The target is a nucleotidyltransferase.

Target sequence: MIIQTLKDIATRLKRGGIPCMVIGGQAVAVYGRPRFTEDIDITIALTPDEAEKILRAVDESFTILPEDAQRFVRETWVLPLEHRETKVRVDIIFSITPFEREAIEKAREIEIDDVSVPYALPEYLVVQKIMTGRVKDLEDVAGIMEVQGETIDIGEIERLIKTFGAGEEGKAWRNRWKKLKKELKR

Starting minibinder sequence: MLSEKEEQEILFSALEDRLYLLYQEKYYEDGGDLSDEDFEKEWEEKRKKFGNLEEFLDFAFELIEEALKQ

Predicted starting complex, target first:
């Protein structure tokens, strides 16, 4: 049911010419410790002004949950969906930041049966979770770092934190990363 | 058919991570210095104060609008 929905949303976004990447729990499941996750989170390279494009792309297979979807997207930059056949929840997240746009441009294509599905790179997923810094987010980072081992690019993670963390909030990101590296002996 | 409560929880779940990030960014920009653990507690207490979806969406709109001015 998750795989069917993931293939359907990925196919529809590609057909609609909408650059995207899978993030959140589904991306964690691919790169980190296996864990149960029921929802699909996808970031797209559209602004709310372009909402009609995504609405048309998904309308056939997905229920659009907000009553006034264009207003909801304009106010929140999120479009919550539900797949009609599987009832799997999909949250479409409109990219706001240059970090998100760079992540989408560099997304990794993963083959699922006959469908190529773009995923955030593990380095980008790690930084995204460092930005929020919740306990559950940092646990996901630890799992990704452990499972990926030597294949994760520490230098790239640090480049991303420095590049996108220039503001006051970046001090928190650097502190979280420093603590996590020490705990993981990386 | 979803109840009004179920619909409210679905939409809240869809927005929470975005709002947590934006609220945190504003907090640090304004000079806040709580530990991560204490900030997470502050968020959870704020989250409990929303009485309905409209209050949550009003908060979301204000927070996102302010973030976009930058």
């Amino acid at each position: 049911m998750i795989i069917q929905t993931l293939k359907d949303i990925a196919t529809r976004l590609k057909r609609g010419g909408i650059p995207c990447m899978v993030i959140g729990g589904q991306a964690v499941a691919v790169y980190g410790r296996p864990r149960f996750t029921e929802d699909i989170d996808i970031t797209i390279a559209l602004t709310p002004d372009e909402a009609e494009k995504i609405l048309r792309a998904v309308d056939e297979s997905f229920t659009i949950l907000p009553e006034d979807a264009q207003r909801f997207v304009r106010e929140t930059w999120v479009l919550p969906l539900e797949h009609r056949e599987t009832k799997v929840r999909v949250d479409i997240i409109f990219s706001i930041t240059p970090f998100e746009r760079e992540a989408i441009e560099k997304a990794r294509e993963i083959e699922i049966d006959d469908v190529s599905v773009p995923y955030a790179l593990p380095e980008y997923l790690v930084v995204q979770k460092i930005m929020t810094g919740r306990v559950k987010d940092l646990e996901d980072v630890a799992g990704i770092m452990e499972v990926q081992g030597e294949t994760i690019d520490i230098g790239e993670i640090e480049r991303l934190i420095k590049t996108f963390g220039a503001g006051e909030e970046g001090k928190a990101w650097r502190n979280r990363w420093k603590k996590l590296k020490k705990e993981l002996k990386r | 058919m979803l109840s009004e409560k179920e619909e409210q929880e679905i939409l809240f779940s869809a927005l929470e991570d975005r709002l947590y990030l934006l609220y945190q960014e504003k907090y640090y920009e304004d000079g806040g210095d709580l530990s991560d653990e204490d900030f997470e507690k502050e968020w959870e207490e704020k989250r409990k104060k929303f009485g309905n979806l409209e209050e949550f969406l009003d908060f979301a709109f204000e927070l996102i609008e302010e973030a976009l001015k930058q």

All structures and changes in binding described here are computed, not measured.

## Variant 1

What is the verdict on Leu11→Phe/Gln24→Lys, both in the binder's first helix?

Result: Strongly detrimental, by prediction. In the template (the best design so far, here the starting one), Leu11 rests against target Phe72, and Gln24 hydrogen-bonds to target Arg176 and the Thr132 backbone. The variant has no reliable modelled placement, and neither change can be singled out. The template stays.

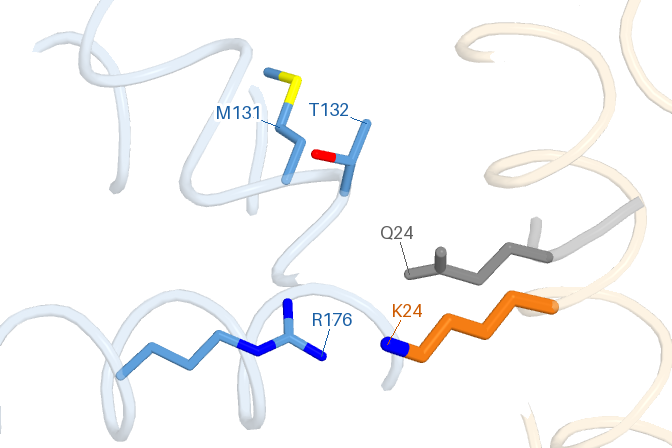
Gln24→Lys near target Met131, Thr132 and Arg176, with the old side chain gray, the new one orange and target residues blue. The close-ups each come from a single predicted structure, whose polar contacts are dashed; only those that persist from model to model count as bonds in the text.

## Variant 2

With Arg18→Glu/Tyr20→Phe in helix 1, would the complex be more or less stable?

Result: Much less stable, as modelled, with no dependable pose. Arg18 pairs with target Glu100, hydrogen-bonds to the Phe94 backbone and touches Ile96, while Tyr20 lies against target Thr132 and Arg134. Putting an acid opposite Glu100 is a plausible cause, though the lost tyrosine hydroxyl may also matter.

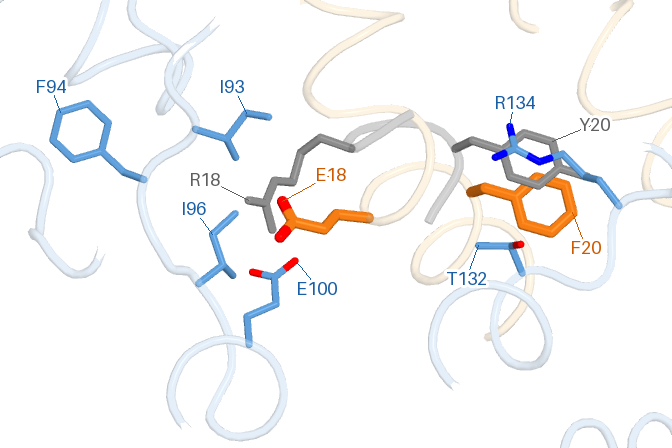
Arg18→Glu/Tyr20→Phe with target Phe94, Ile96, Glu100, Thr132 and Arg134.

## Variant 3

Should Leu57→Glu, in helix 3, be avoided?

Result: Not necessarily; it is predicted to be neutral. Leu57 only grazes target Phe72, and the glutamate makes no lasting contact, so there seems little to lose. The template keeps leucine.

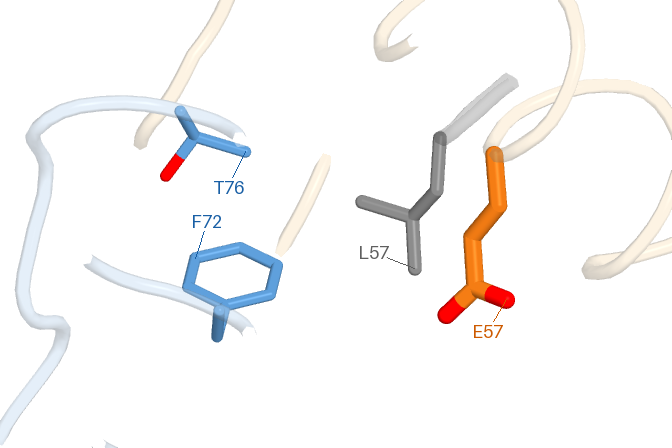
Leu57→Glu with target Phe72 and Thr76.

## Variant 4

Is Ala14→Gln/Asp36→Asn a downgrade from the template?

Result: Yes, a large predicted downgrade, with no convincing docked structure. Ala14, in helix 1, sits against target Pro80, and Asp36, in helix 2, forms a salt bridge with target Arg176. Glutamine may crowd the first site, and uncharged asparagine gives up the ion pair at the second. Either could be responsible.

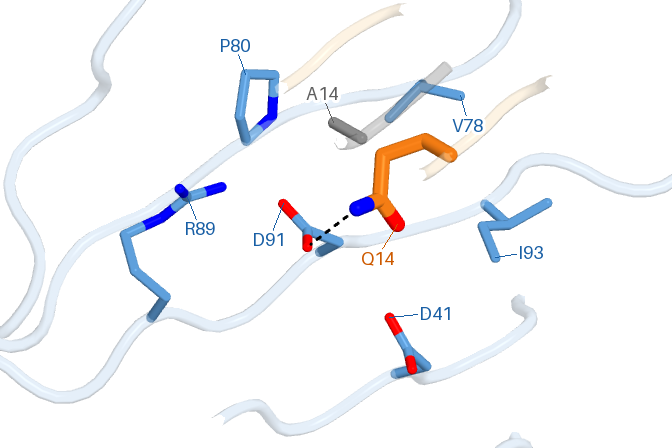
Ala14→Gln with target Val78, Pro80, Arg89 and Asp91.

## Variant 5

Briefly, what does Ala14→Val alone do to binding?

Result: It sharply impairs predicted binding, and the binder finds no clear pose. Alanine's methyl group meets Pro80 on a target strand. Valine adds just two carbons, which suggests that the helix lies too close here to fit a branched side chain.

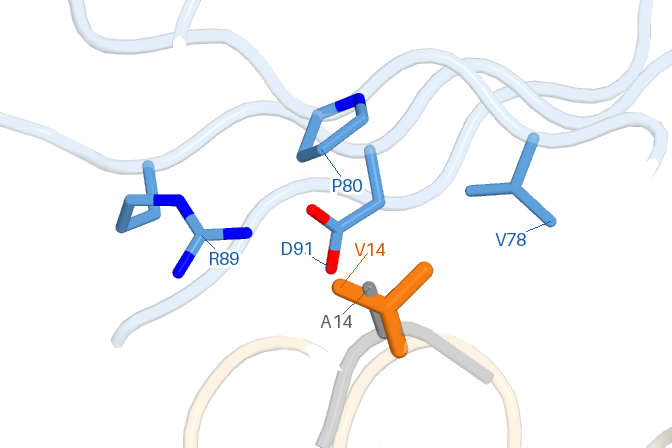
Ala14→Val with target Val78, Pro80, Arg89 and Asp91.

## Variant 6

What is the verdict on Ala14→Val/Tyr20→Phe?

Result: Highly detrimental in the model, again without a settled pose. Valine opposite target Pro80 does this much harm alone, so the variant says little about whether Tyr20 needs its hydroxyl beside target Thr132 and Arg134.

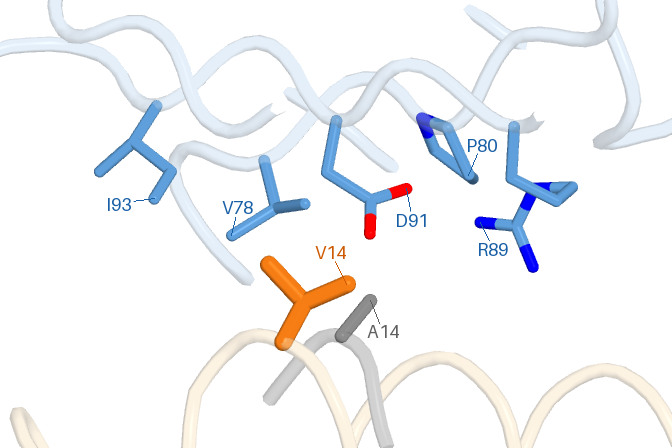
Ala14→Val with target Val78, Pro80, Asp91 and Ile93.

## Variant 7

If Leu11→Tyr goes into helix 1, is the complex more or less stable?

Result: More stable, by prediction, and this becomes the template. Leucine touches only target Phe72, whereas tyrosine also reaches Pro66 and Pro80 and hydrogen-bonds to the Leu65 backbone. Elsewhere, binder Arg18 gains a bond to the target's Thr76 backbone, and binder Tyr28 leaves target Glu169 and Ala172. A broad ring with a polar tip seems to suit this patch of prolines and phenylalanine.

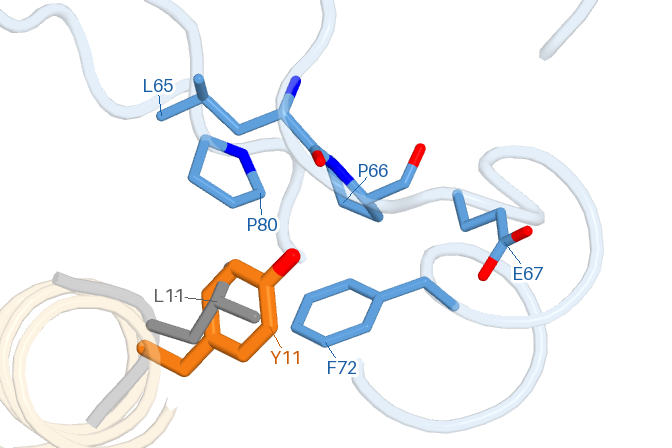
Leu11→Tyr with target Leu65, Pro66, Phe72 and Pro80.

## Variant 8

Should Gln24→Lys, on its own, be avoided?

Result: Not necessarily; computed binding is about the same. Lysine keeps the hydrogen bond to the target's Thr132 backbone but trades the one to Arg176 for an encounter between like charges. This tolerance casts suspicion on Phe11 in variant 1, perhaps for lacking tyrosine's hydroxyl, although the templates differ. Gln24 stays.

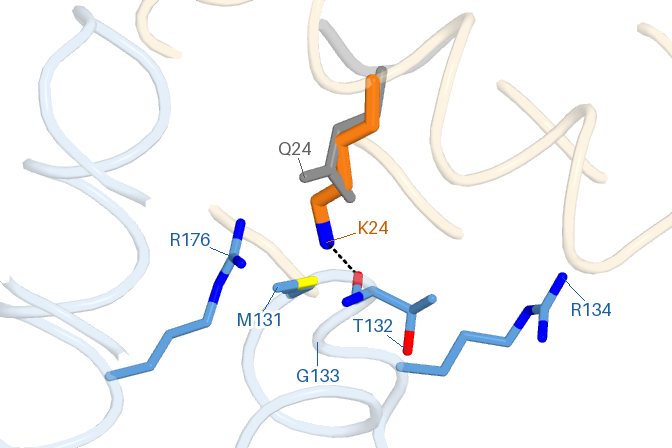
Gln24→Lys with target Thr132, Gly133, Arg134 and Arg176.

## Variant 9

Does Asp17→Trp/Leu68→Ile count as a downgrade?

Result: Yes, a steep one by prediction, with no trustworthy pose. Asp17, in helix 1, pairs with target Arg134, and Leu68, in helix 3, nestles against target Trp77 and Ile96. Replacing a small acid with a bulky ring is the more drastic change, but its effect is not isolated.

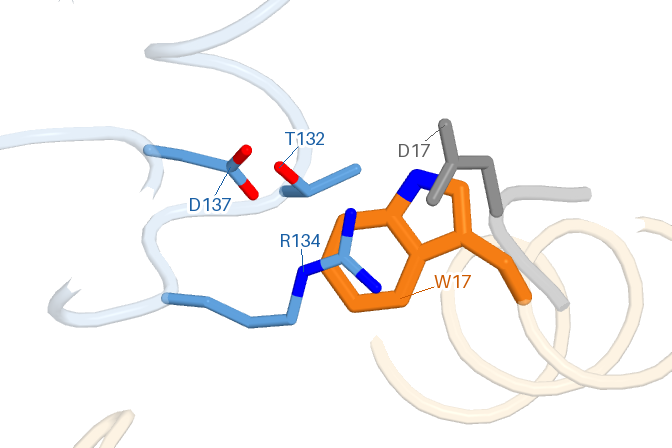
Asp17→Trp, laid onto the earlier design's pose, with target Thr132, Arg134 and Asp137.

## Variant 10

In short, how does Leu15→Gln/Asp36→Asn affect binding?

Result: It badly impairs predicted binding and leaves the placement uncertain. Leu15, in helix 1, covers target Thr76 and Val78, a surface where a polar amide probably fits poorly. Binder position 36 also loses the charge that pairs with target Arg176, so the cause remains ambiguous.

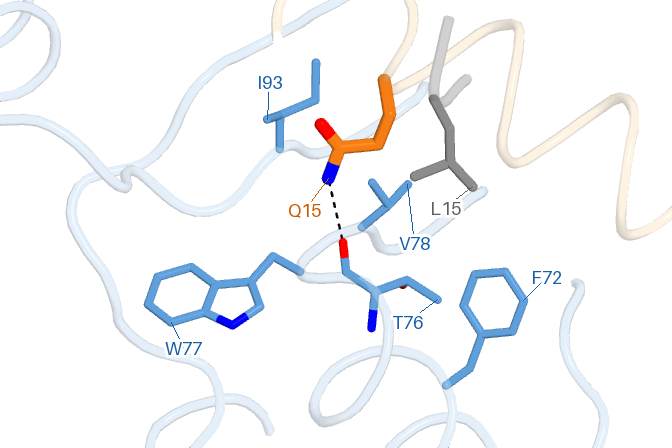
Leu15→Gln with target Phe72, Thr76, Trp77 and Val78.

## Variant 11

What is the verdict on Glu40→Lys, in helix 2?

Result: Very detrimental, as computed, with no well-defined complex. Glu40 lies along target Arg134 and accepts a hydrogen bond from the Val135 backbone. Lysine cannot accept that bond and brings positive charge toward the arginine, which likely explains the drop.

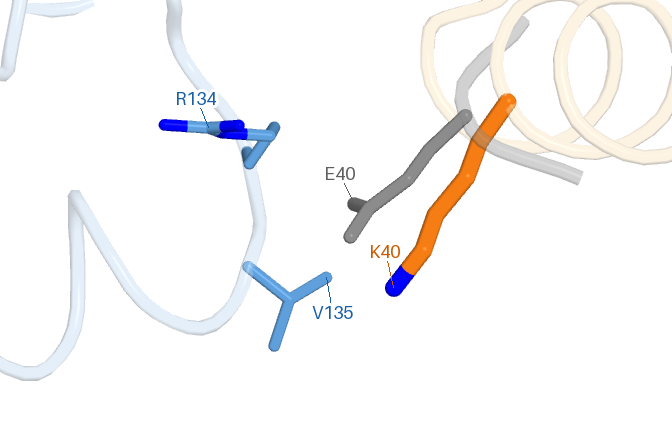
Glu40→Lys, laid onto the earlier design's pose, with target Arg134 and Val135.

## Variant 12

Would Leu15→Trp make the complex more or less stable?

Result: Far less stable, in the prediction. Tryptophan still touches target Thr76 and Val78. However, binder Arg18 loses its bond to the target's Thr76 backbone while picking up Ile93, and binder Leu68 parts from target Trp77. The large ring may unsettle its neighbours, though these shifts hardly account for so big a loss.

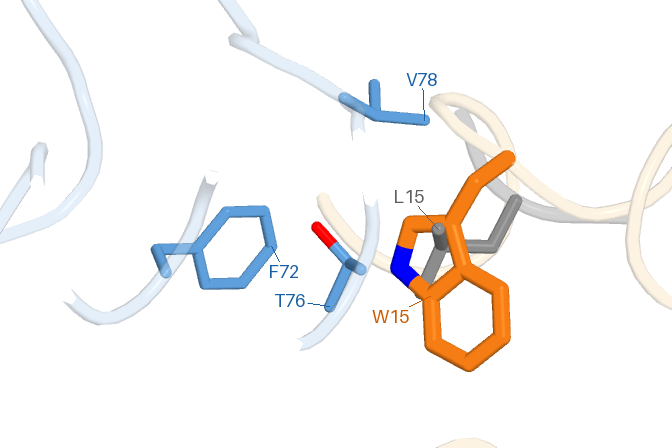
Leu15→Trp with target Phe72, Thr76 and Val78.

## Variant 13

Should Glu7→Lys/Glu16→Asp, both in helix 1, be avoided?

Result: No, it boosts predicted binding, and both changes enter the template. Glu7 has no stable partner, but lysine forms a salt bridge with target Glu67. Asp16 keeps glutamate's salt bridge to target Arg134 using a shorter, less flexible side chain. Either the new pair or the shorter link could be the source of the gain.

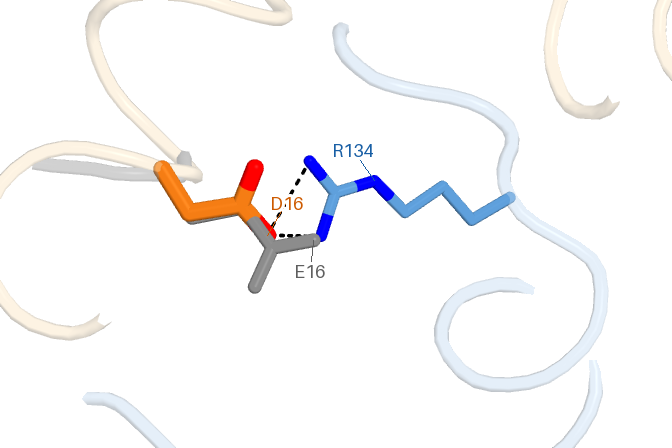
Glu16→Asp with target Arg134.

## Variant 14

Is Tyr11→Leu/Asp16→Lys a step down from the template?

Result: Yes, a predicted downgrade. Leucine keeps target Phe72 and adds Thr76 but gives up Pro66 and Pro80, while Lys16 merely brushes target Arg134, where aspartate made a salt bridge. Binder Lys7 and Arg18 also lose their links to target Glu67 and the Trp77 backbone, respectively, and new packing elsewhere does not compensate. Variant 7 suggests that losing tyrosine explains at least part of this.

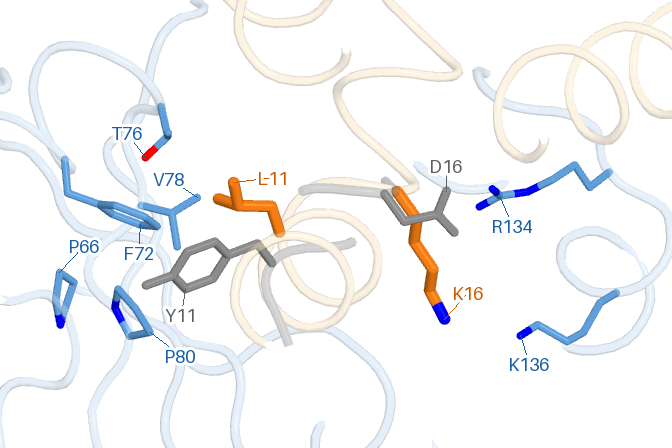
Tyr11→Leu/Asp16→Lys with target Pro66, Phe72, Thr76, Pro80 and Arg134.

## Variant 15

Briefly, what does Arg18→Gly/Glu40→His do to binding?

Result: It severely impairs modelled binding, and no firm pose emerges. Glycine removes the side chain that ties the binder to target Glu100, Ile96 and the backbones of Trp77 and Phe94, and it may weaken helix 1. Histidine removes the acid beside target Arg134 and Val135. Both losses could contribute.

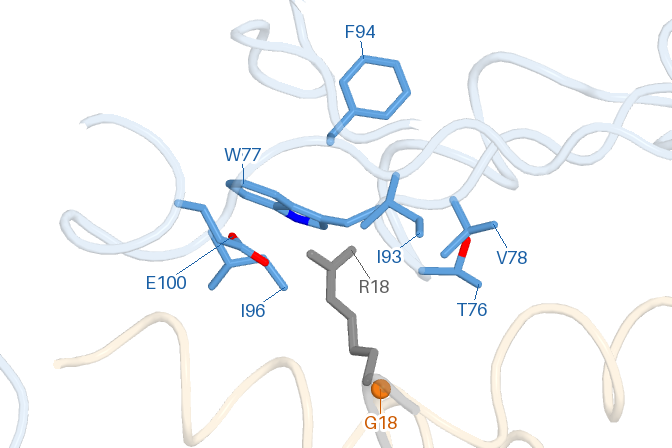
Arg18→Gly with target Trp77, Phe94, Ile96 and Glu100.

## Variant 16

What is the verdict on Tyr20→Trp/Leu68→Val?

Result: Detrimental, by prediction. Trp20 retains the packing against target Thr132 and Arg134 and adds a hydrogen bond to the Thr132 backbone, and Val68 still reaches target Trp77 and Ile96. But binder Glu40 loses its bond to the target's Val135 backbone. The bigger ring may disturb that loop, or the smaller valine may fit more loosely.

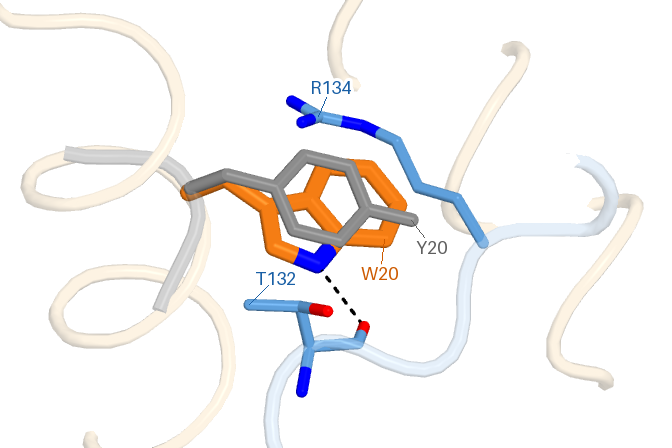
Tyr20→Trp with target Thr132 and Arg134.

## Variant 17

With Leu2→Tyr/Leu22→Phe, is the complex more or less stable?

Result: More stable, as computed, and both changes are kept. In the binder's opening loop, Tyr2 preserves leucine's contact with target Leu65 and adds packing and a hydrogen bond with Glu82. Phe22, in helix 1, just skims target Ile96, where leucine had no steady contact. Among other shifts, binder Tyr11 gains packing with target Leu65 as binder Ile10 loses it. Tyr2 looks the likelier contributor, but neither change is tested alone.

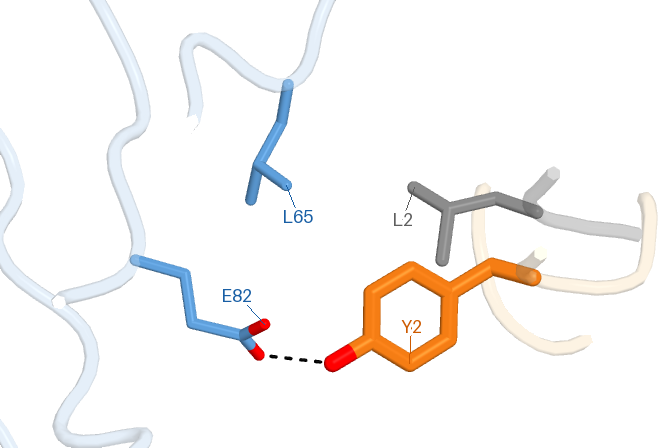
Leu2→Tyr with target Leu65 and Glu82.

## What this target wants

The best design carries Leu2→Tyr/Glu7→Lys/Leu11→Tyr/Glu16→Asp/Leu22→Phe. It has a confidently modelled interface and is predicted to bind far better than the starting design.

Final sequence: MYSEKEKQEIYFSALDDRLYLFYQEKYYEDGGDLSDEDFEKEWEEKRKKFGNLEEFLDFAFELIEEALKQ

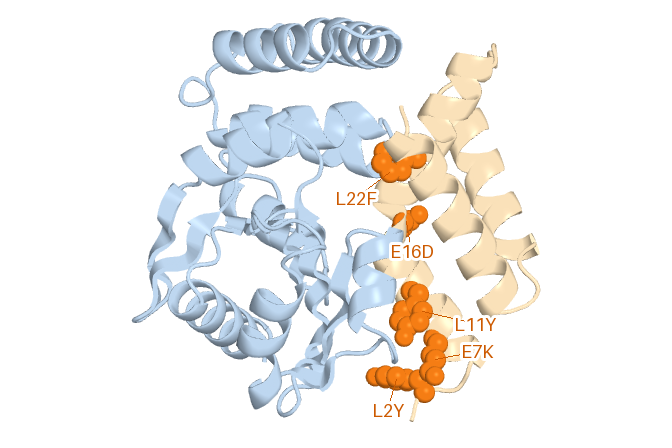
The final complex, with the target pale blue, the binder pale orange and side chains that differ from the start as orange spheres.

The predictions favor a closely fitted first helix, with tyrosine at binder position 11 against target Leu65, Pro66, Phe72 and Pro80, a small alanine at 14 and leucine at 15. Tyr2 extends this surface to target Glu82. From helix 3, Phe61, Ile64 and Leu68 together cover the target's Glu75 to Trp77 stretch.

They also favor matched charges: binder Arg18 facing target Glu100 and nearby backbone, acids at 16, 17 and 40 around target Arg134, and Asp36 opposite target Arg176. Of these, only Glu40 is tested by a single change. Binder Tyr20, Leu21 and Gln24 hold the region around target Thr132, while Lys7's salt bridge does not persist in the final model.

The clearest things to avoid, by prediction, are extra bulk at binder positions 14 and 15 and positive charge at 40. Lysine at 24 and glutamate at 57 appear tolerated but bring no predicted gain.